# A nanobody against a Lautropia TfoX domain protein

The starting design was a 125-residue nanobody that sat across the strands and adjoining loops of its target, a TfoX N-terminal domain-containing protein from Lautropia.

Target: MLGRMAYDETLAQRIRERLAGIPSLREVKMFGGLSFMVDGHIVAFASRSGDMMVRCPPEDEERLLAEAGGTAQPARIGNRKQQQKTTGWITVRADALTEPVFDRWLDIALDYNQRP

Starting nanobody: QVQLQESGGGLVQAGGSLRLSCTTSGFTSSLLVVSWFRQAPGEEREFVGAISLEIGLTDYADSVKGRFTISRDNAKNTFYLQMNSLKTEDTAVYYCAAALYTTARDLERADYAYWGQGTQVTVSS

Co-folded model of the target and the binder:
């Protein structure tokens, strides 16, 4: 019975629809959320709170966060022993996920995922 | 060939702590999740917790939340299960397991293609 995922269904549906048509798209339910995988890599994650985690180029992370003006923050991941400088993962706050913000962050994640 | 080996099991008094290790070898790209399971005598193997490798998120069974913590040491290809505030009902053989990738569905016990041999944890009252 642990299969009942505690993730924001509205956010998950927004991501699913945006990624529709990608043949390699896979969804993995766990970790208090729903992971979206493209070509074997996680590009986005719909959390329980409605925050969206997305992949980004690590070399761009600081710039992207500065441009976001507080609507996004570095993802805090797992049991890392000290503050990471950059990880390539961004958490976008649920209350900032307007359509343009949502589309931009997913575009960033998908574009990075396509790189060799 | 992916191989997993648990260690660190033993006898511990209730209220005590123990740290299990899972050493991994032979992993290729696309390793997705490492999880801990446990099996008490006469019971089915049950999920304890998991860590996603790409983003490091963790999840735990309700029975162990707040007491157990999973972590990874990338330098040593080692995963840990830190068990605190142990109870007699935590007595079991503990296994680590790995899933390399999945189809578009929930991960289930059958998706774990690689399993360790297990390590015994016995919690005495």
């Amino acid at each position: 019975m642990l299969g009942r995922m505690a993730y924001d269904e509205t956010l998950a549906q927004r991501i699913r629809e945006r990624l529709a048509g990608i043949p390699s798209l896979r969804e993995v339910k766990m970790f208090g959320g729903l992971s979206f995988m493209v070509d074997g890599h996680i590009v986005a994650f719909a959390s329980r709170s409605g925050d969206m985690m997305v992949r980004c180029p690590p070399e761009d992370e600081e710039r992207l966060l500065a441009e976001a003006g507080g609507t996004a923050q570095p993802a805090r991941i797992g049991n890392r022993k000290q503050q990471q400088k950059t990880t390539g993962w961004i958490t976008v706050r649920a209350d900032a996920l307007t359509e343009p913000v949502f589309d931009r962050w997913l575009d960033i994640a998908l574009d990075y995922n396509q790189r060799p | 060939q992916v191989q997993l080996q648990e260690s660190g099991g033993g006898l511990v008094q209730a209220g005590g702590s123990l740290r299990l290790s899972c050493t991994t070898s032979g992993f290729t790209s696309s390793l997705l999740v490492v999880s801990w399971f446990r099996q008490a005598p006469g019971e089915e193997r049950e999920f304890v917790g998991a860590i996603s490798l790409e983003i490091g998120l963790t999840d735990y069974a309700d029975s162990v939340k707040g007491r157990f913590t999973i972590s990874r040491d990338n330098a040593k290809n080692t995963f840990y299960l830190q068990m605190n505030s142990l109870k007699t009902e935590d007595t079991a053989v503990y296994y680590c397991a790995a899933a390399l990738y999945t189809t578009a569905r929930d991960l289930e016990r059958a998706d774990y293609a690689y399993w360790g041999q297990g390590t015994q944890v016995t919690v005495s009252s």

Numbering is sequential along each chain. The binder's Val33, Ala50, Ser52, Leu57 and Asp59 surrounded target Phe31. CDR2 also reached target His41, Ile42 and Trp89, while CDR3 lay against target Val28 and Lys29.

All structures and outcomes here were computed, not measured. Each trial mutated the template, meaning the best design so far.

## The CDR3 edge and the CDR2 loop

The first trial, Asp106→Ser, replaced a CDR3 residue salt-bridged to target Lys29. Predicted binding improved greatly, and this became the template. Serine still touched Lys29, and the pose shifted so that the backbones of binder Tyr101 and Ala104 hydrogen-bonded to target Arg26. That seating probably outweighed the salt bridge.

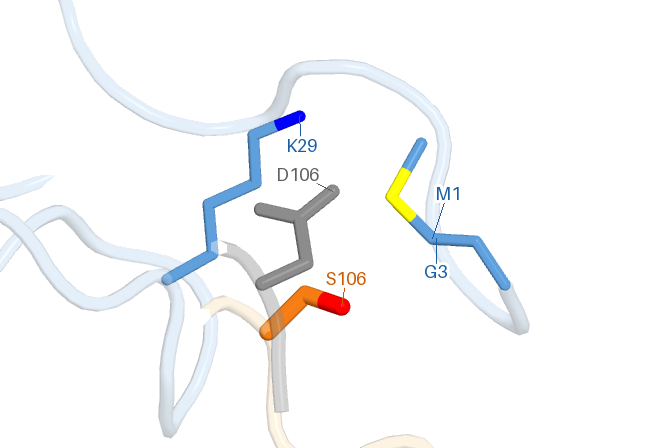
Asp106→Ser near target Lys29, with the old side chain gray, the new one orange and target residues blue. Throughout, dashed lines are the polar contacts of just the one model drawn; a bond that most other predictions lack is treated as absent in the text.

Leu57→Arg changed a CDR2 residue resting on target Phe31, Phe45 and Ile77. Binding was expected to be much weaker than the template's. Arginine kept only Phe31, its charge presumably ill suited to this hydrophobic patch.

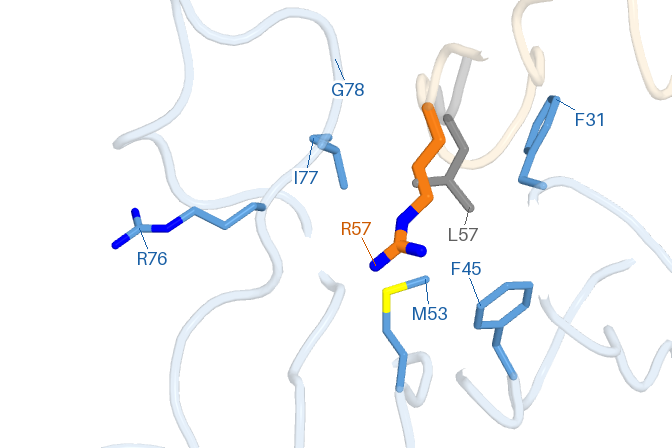
Leu57→Arg with target Phe31, Phe45 and Ile77.

Thr102→Met altered a CDR3 residue that grazed target Arg26. Modelled binding held steady, and the template stayed. Methionine also only brushed Arg26, apparently finding nothing to bury itself against.

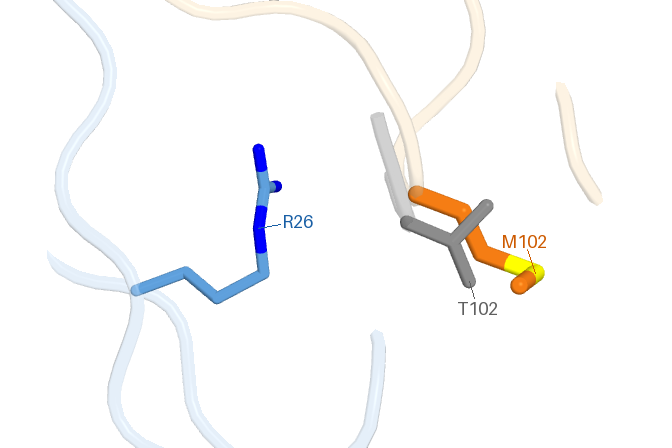
Thr102→Met beside target Arg26.

Gly56→Pro replaced a CDR2 glycine that scarcely reached target Ile77. The variant was predicted to outbind the template and was carried forward. The ring nestled among target Met53, Ala75, Arg76, Ile77, Thr87 and Trp89, while binder Ile51 and Thr58 gained contact with Ile77. Proline likely filled a hollow and steadied the loop.

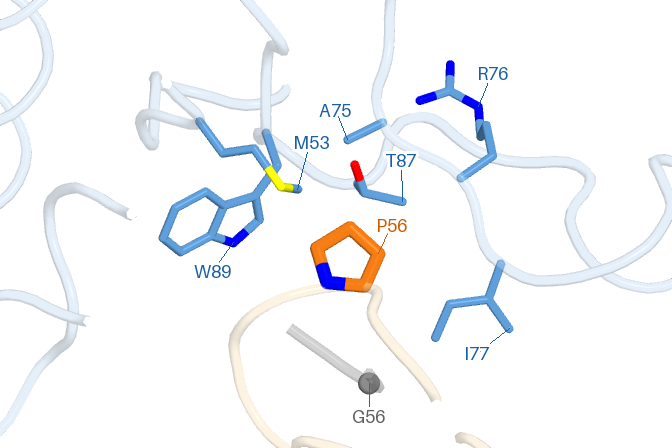
Gly56→Pro with target Met53, Ile77 and Trp89.

Leu107→Glu changed a CDR3 residue now lying on target Met30. It was computed to be a far weaker binder. Glutamate found no stable partner, the pose moved, and binder Glu54 lost target His41. The leucine seemed to be a hydrophobic anchor for the wider interface.

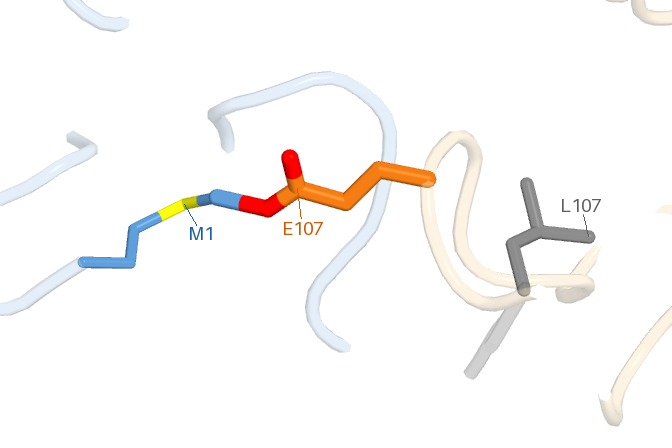
Leu107→Glu with target Met1, the old binder overlaid on the new pose.

Thr102→Tyr put an aromatic ring where threonine skimmed target Arg26. In silico, affinity was on par with the template's, so threonine remained. Tyrosine was just as peripheral, and a new contact between binder Tyr101 and target His41 brought no evident benefit.

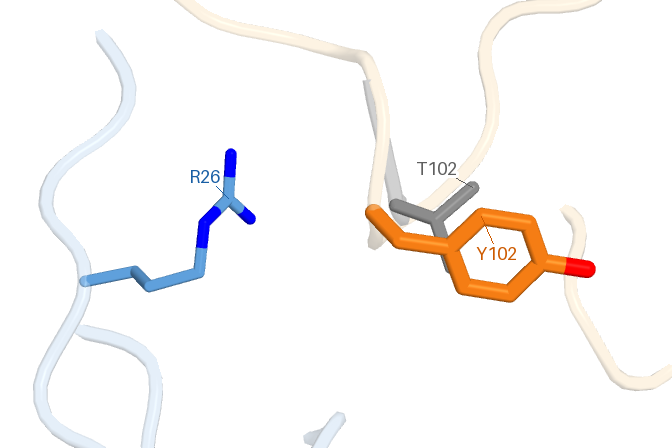
Thr102→Tyr beside target Arg26.

## CDR2 between target Phe31 and Trp89

Asp59→Ala trimmed a side chain touching target Phe31. Predicted binding was essentially unchanged, and aspartate was retained. Alanine still reached the ring, suggesting that the carboxylate contributed little.

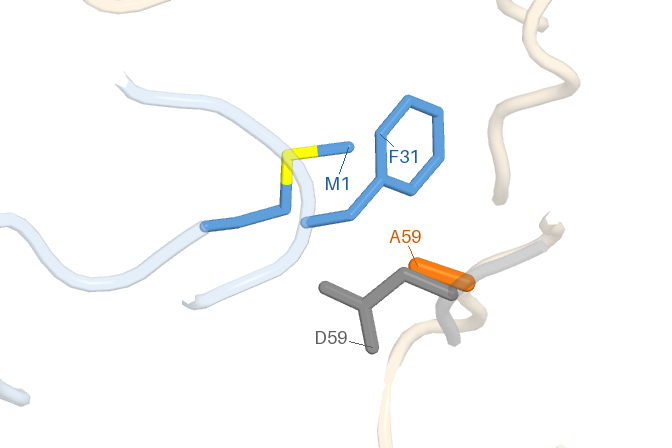
Asp59→Ala with target Met1 and Phe31.

Pro56→Glu exchanged the ring lying among target Met53, Ile77 and Trp89 for an acid. Expected binding fell far below the template's. A backbone hydrogen bond to target Gly78 appeared, but the proline's packing vanished. A flexible, charged side chain probably fitted this largely nonpolar hollow poorly.

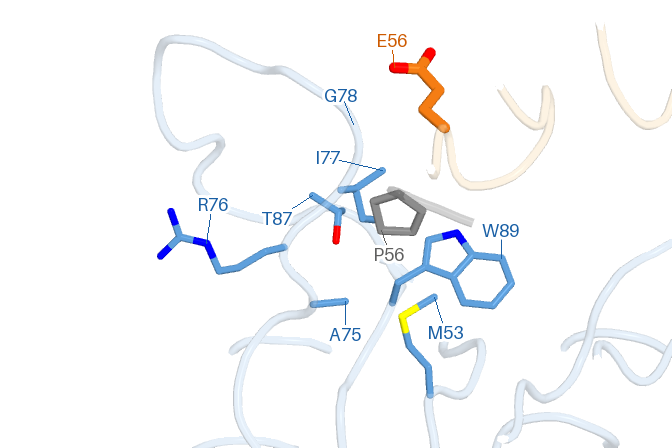
Pro56→Glu with target Met53, Ile77, Gly78 and Trp89.

Ser52→Val enlarged a small residue against target Phe31. Modelled binding declined sharply. Valine touched both Met30 and Phe31 of the target, but binder Val33 lost Phe31 and binder Pro56 lost target Ala75. The branched side chain may have wedged its neighbours away.

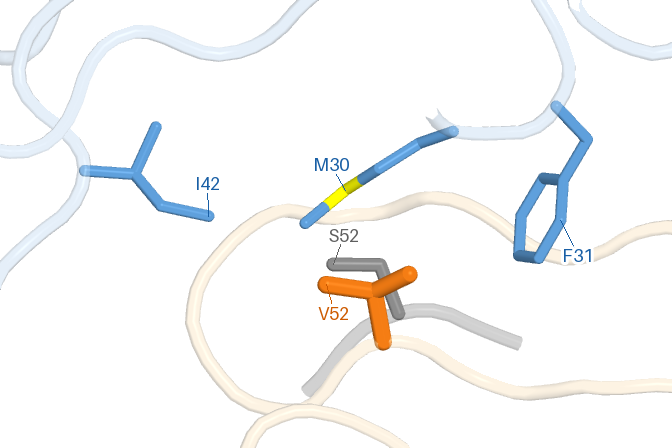
Ser52→Val with target Met30, Phe31 and Ile42.

Pro56→Ile placed a branched hydrophobe where proline met target Met53, Ile77 and Trp89. The variant was predicted to underperform the template by a wide margin. Isoleucine hardly reached Ile77, and binder Ile51 and Thr58 lost hold of it. With glycine, glutamate and isoleucine all behind proline, ring shape and backbone restraint seemed more important than hydrophobicity alone.

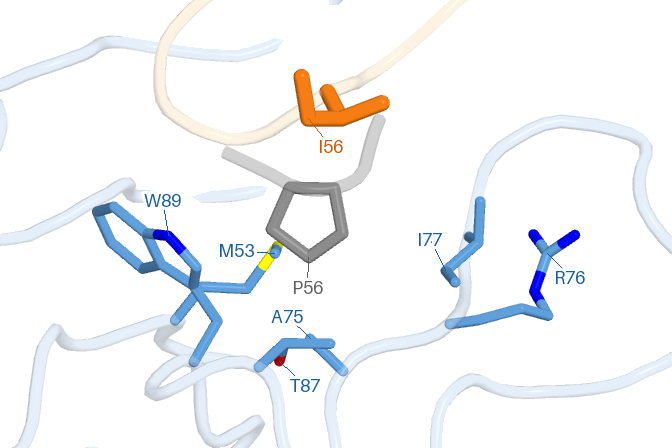
Pro56→Ile with target Met53, Ile77 and Trp89.

Glu54→Val replaced a residue hydrogen-bonded to target His41, the Ile42 backbone and, through its own backbone, Trp89. This gave a weaker predicted binder. Valine lay against target Met37 and made none of those bonds, which probably explained the cost.

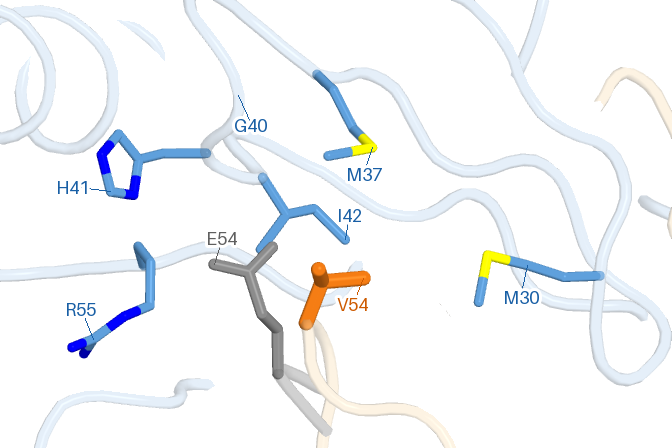
Glu54→Val with target Met37, His41 and Ile42.

## CDR3 and the surface around target Met30

Leu107→Val shortened the side chain on target Met30. Computed affinity declined relative to the template's. Valine kept Met30 and added a backbone hydrogen bond with target Lys29, so the contacts alone did not explain the drop.

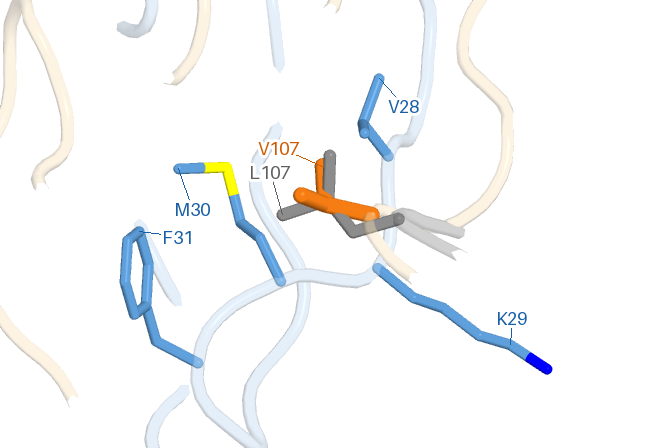
Leu107→Val with target Lys29, Met30 and Phe31.

Tyr101→Lys changed a CDR3 residue that leaned on target Met37 and Gly40 and bonded to Arg26 through its backbone. Predicted binding improved, making this the template. Lysine preserved the Arg26 and Met37 contacts and hydrogen-bonded to the Gly40 backbone. Its aliphatic stem likely stood in for the ring while its amine reached a carbonyl.

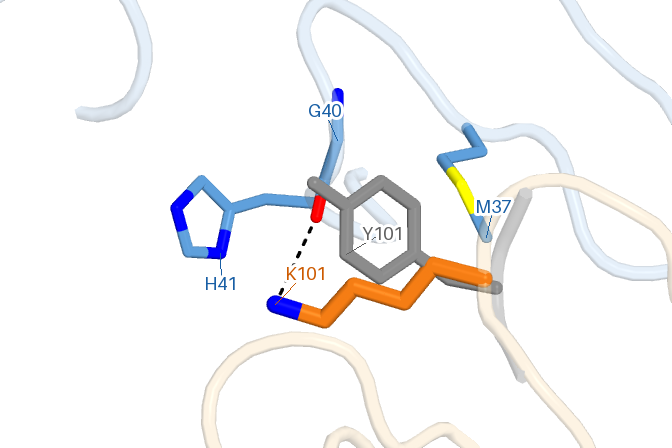
Tyr101→Lys with target Met37, Gly40 and His41.

Ile55→Leu reshaped a CDR2 side chain among target Ile42, Phe45, Met53 and Trp89. Binding was expected to be on par with the template's, and isoleucine stayed. Leucine kept all but Met53, suggesting that the patch tolerated either shape.

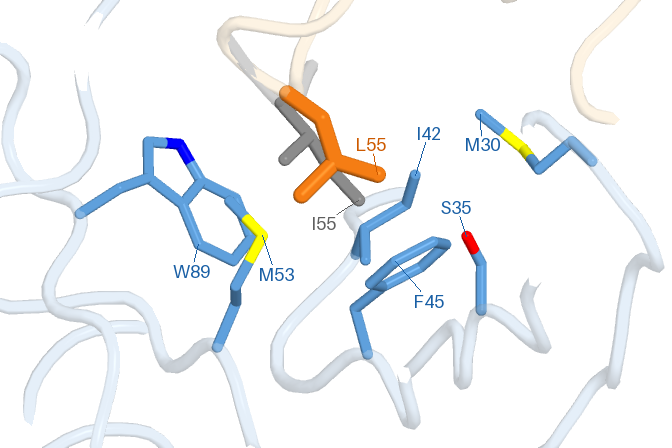
Ile55→Leu with target Ile42, Phe45, Met53 and Trp89.

Ala50→Tyr put a large ring where a methyl group met target Phe31. Modelled binding dropped steeply. Tyrosine contacted target Met30 and Phe31 and bonded to the latter's backbone, but binder Val33, Ser52 and Leu57 all lost Phe31. It apparently crowded the cradle around that ring.

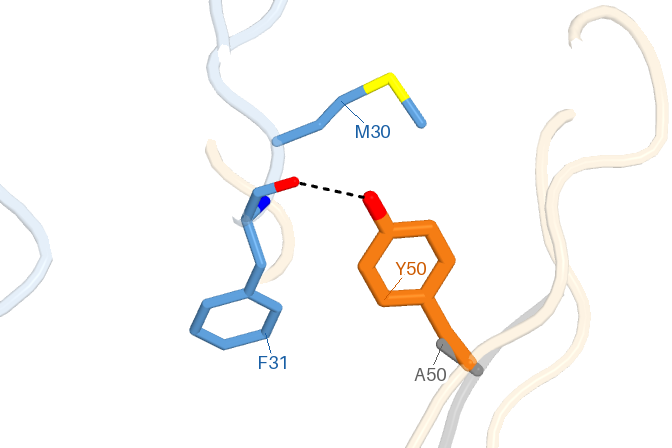
Ala50→Tyr with target Met30 and Phe31.

Arg105→Ala removed a positive charge near target Arg26, at a position whose backbone bonded to that of target Lys29. The variant was predicted to match the template and was not adopted. The backbone bond survived, so the side chain and any repulsion seemed to matter little.

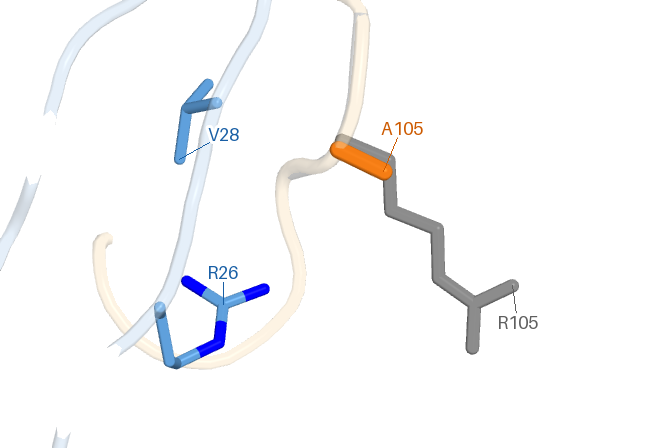
Arg105→Ala with target Arg26 and Val28.

Leu107→Val was also tried in the Lys101 template, where leucine touched target Met30 and Phe31. It was computed to be a weaker binder. Valine kept Met30 and bonded to the target Lys29 backbone but missed Phe31. Shorter reach may have mattered, although losing Phe31 could not account for the earlier valine result.

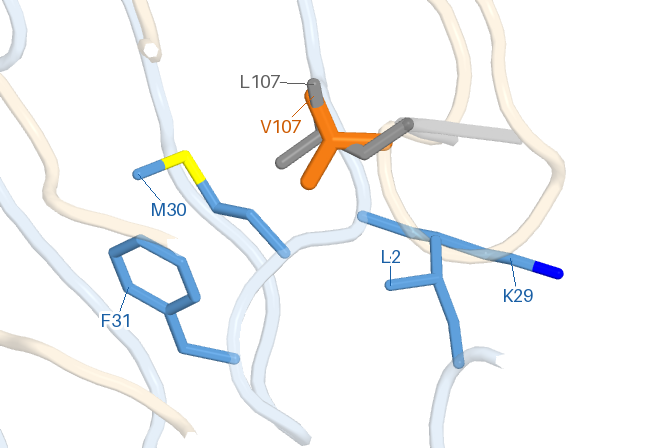
Leu107→Val with target Leu2, Lys29, Met30 and Phe31.

Thr102→Asp introduced an acid where threonine lightly touched target Arg26. In silico, affinity stayed level, and the template was kept. Aspartate remained marginal to Arg26, and a new salt bridge from binder Asp59 to target Arg4 gave no apparent advantage.

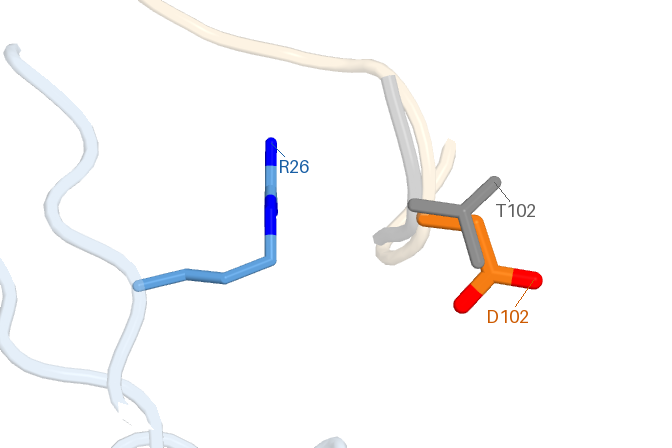
Thr102→Asp beside target Arg26.

## The whole interface

The best design carried Gly56→Pro/Tyr101→Lys/Asp106→Ser. It was predicted to bind far better than the start, with a confidently modelled interface.

Final nanobody: QVQLQESGGGLVQAGGSLRLSCTTSGFTSSLLVVSWFRQAPGEEREFVGAISLEIPLTDYADSVKGRFTISRDNAKNTFYLQMNSLKTEDTAVYYCAAALKTTARSLERADYAYWGQGTQVTVSS

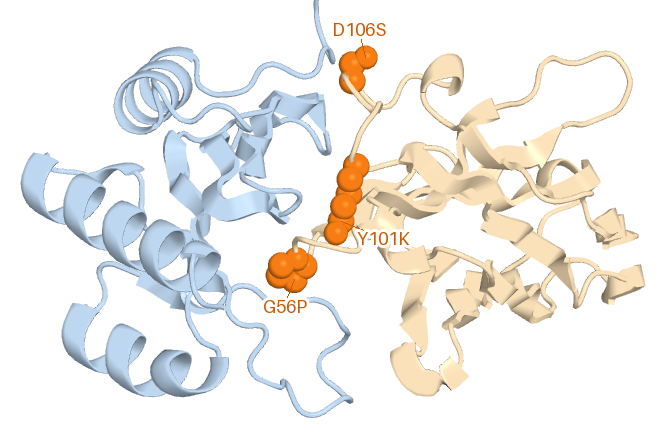
The final complex, with the target pale blue, the binder pale orange and the mutated side chains as orange spheres.

In CDR2, the predictions favored small residues at 50 and 52 around target Phe31, and aliphatic ones at 55 and 57 over target Phe45 and its neighbours. They preferred glutamate at 54, bonding to target His41 and Ile42, and proline at 56, against target Ile77 and Trp89.

In CDR3, they favored lysine at 101 reaching target Gly40, serine over aspartate at 106, leucine at 107 on target Met30, and backbone hydrogen bonds to target Arg26 and Lys29. Binder positions 59, 102 and 105 tolerated the mutations tried. The predictions argued against added bulk at 50 or 52, charge at 57 or 107, a shorter side chain at 107, and giving up either the hydrogen bonds at 54 or the proline at 56.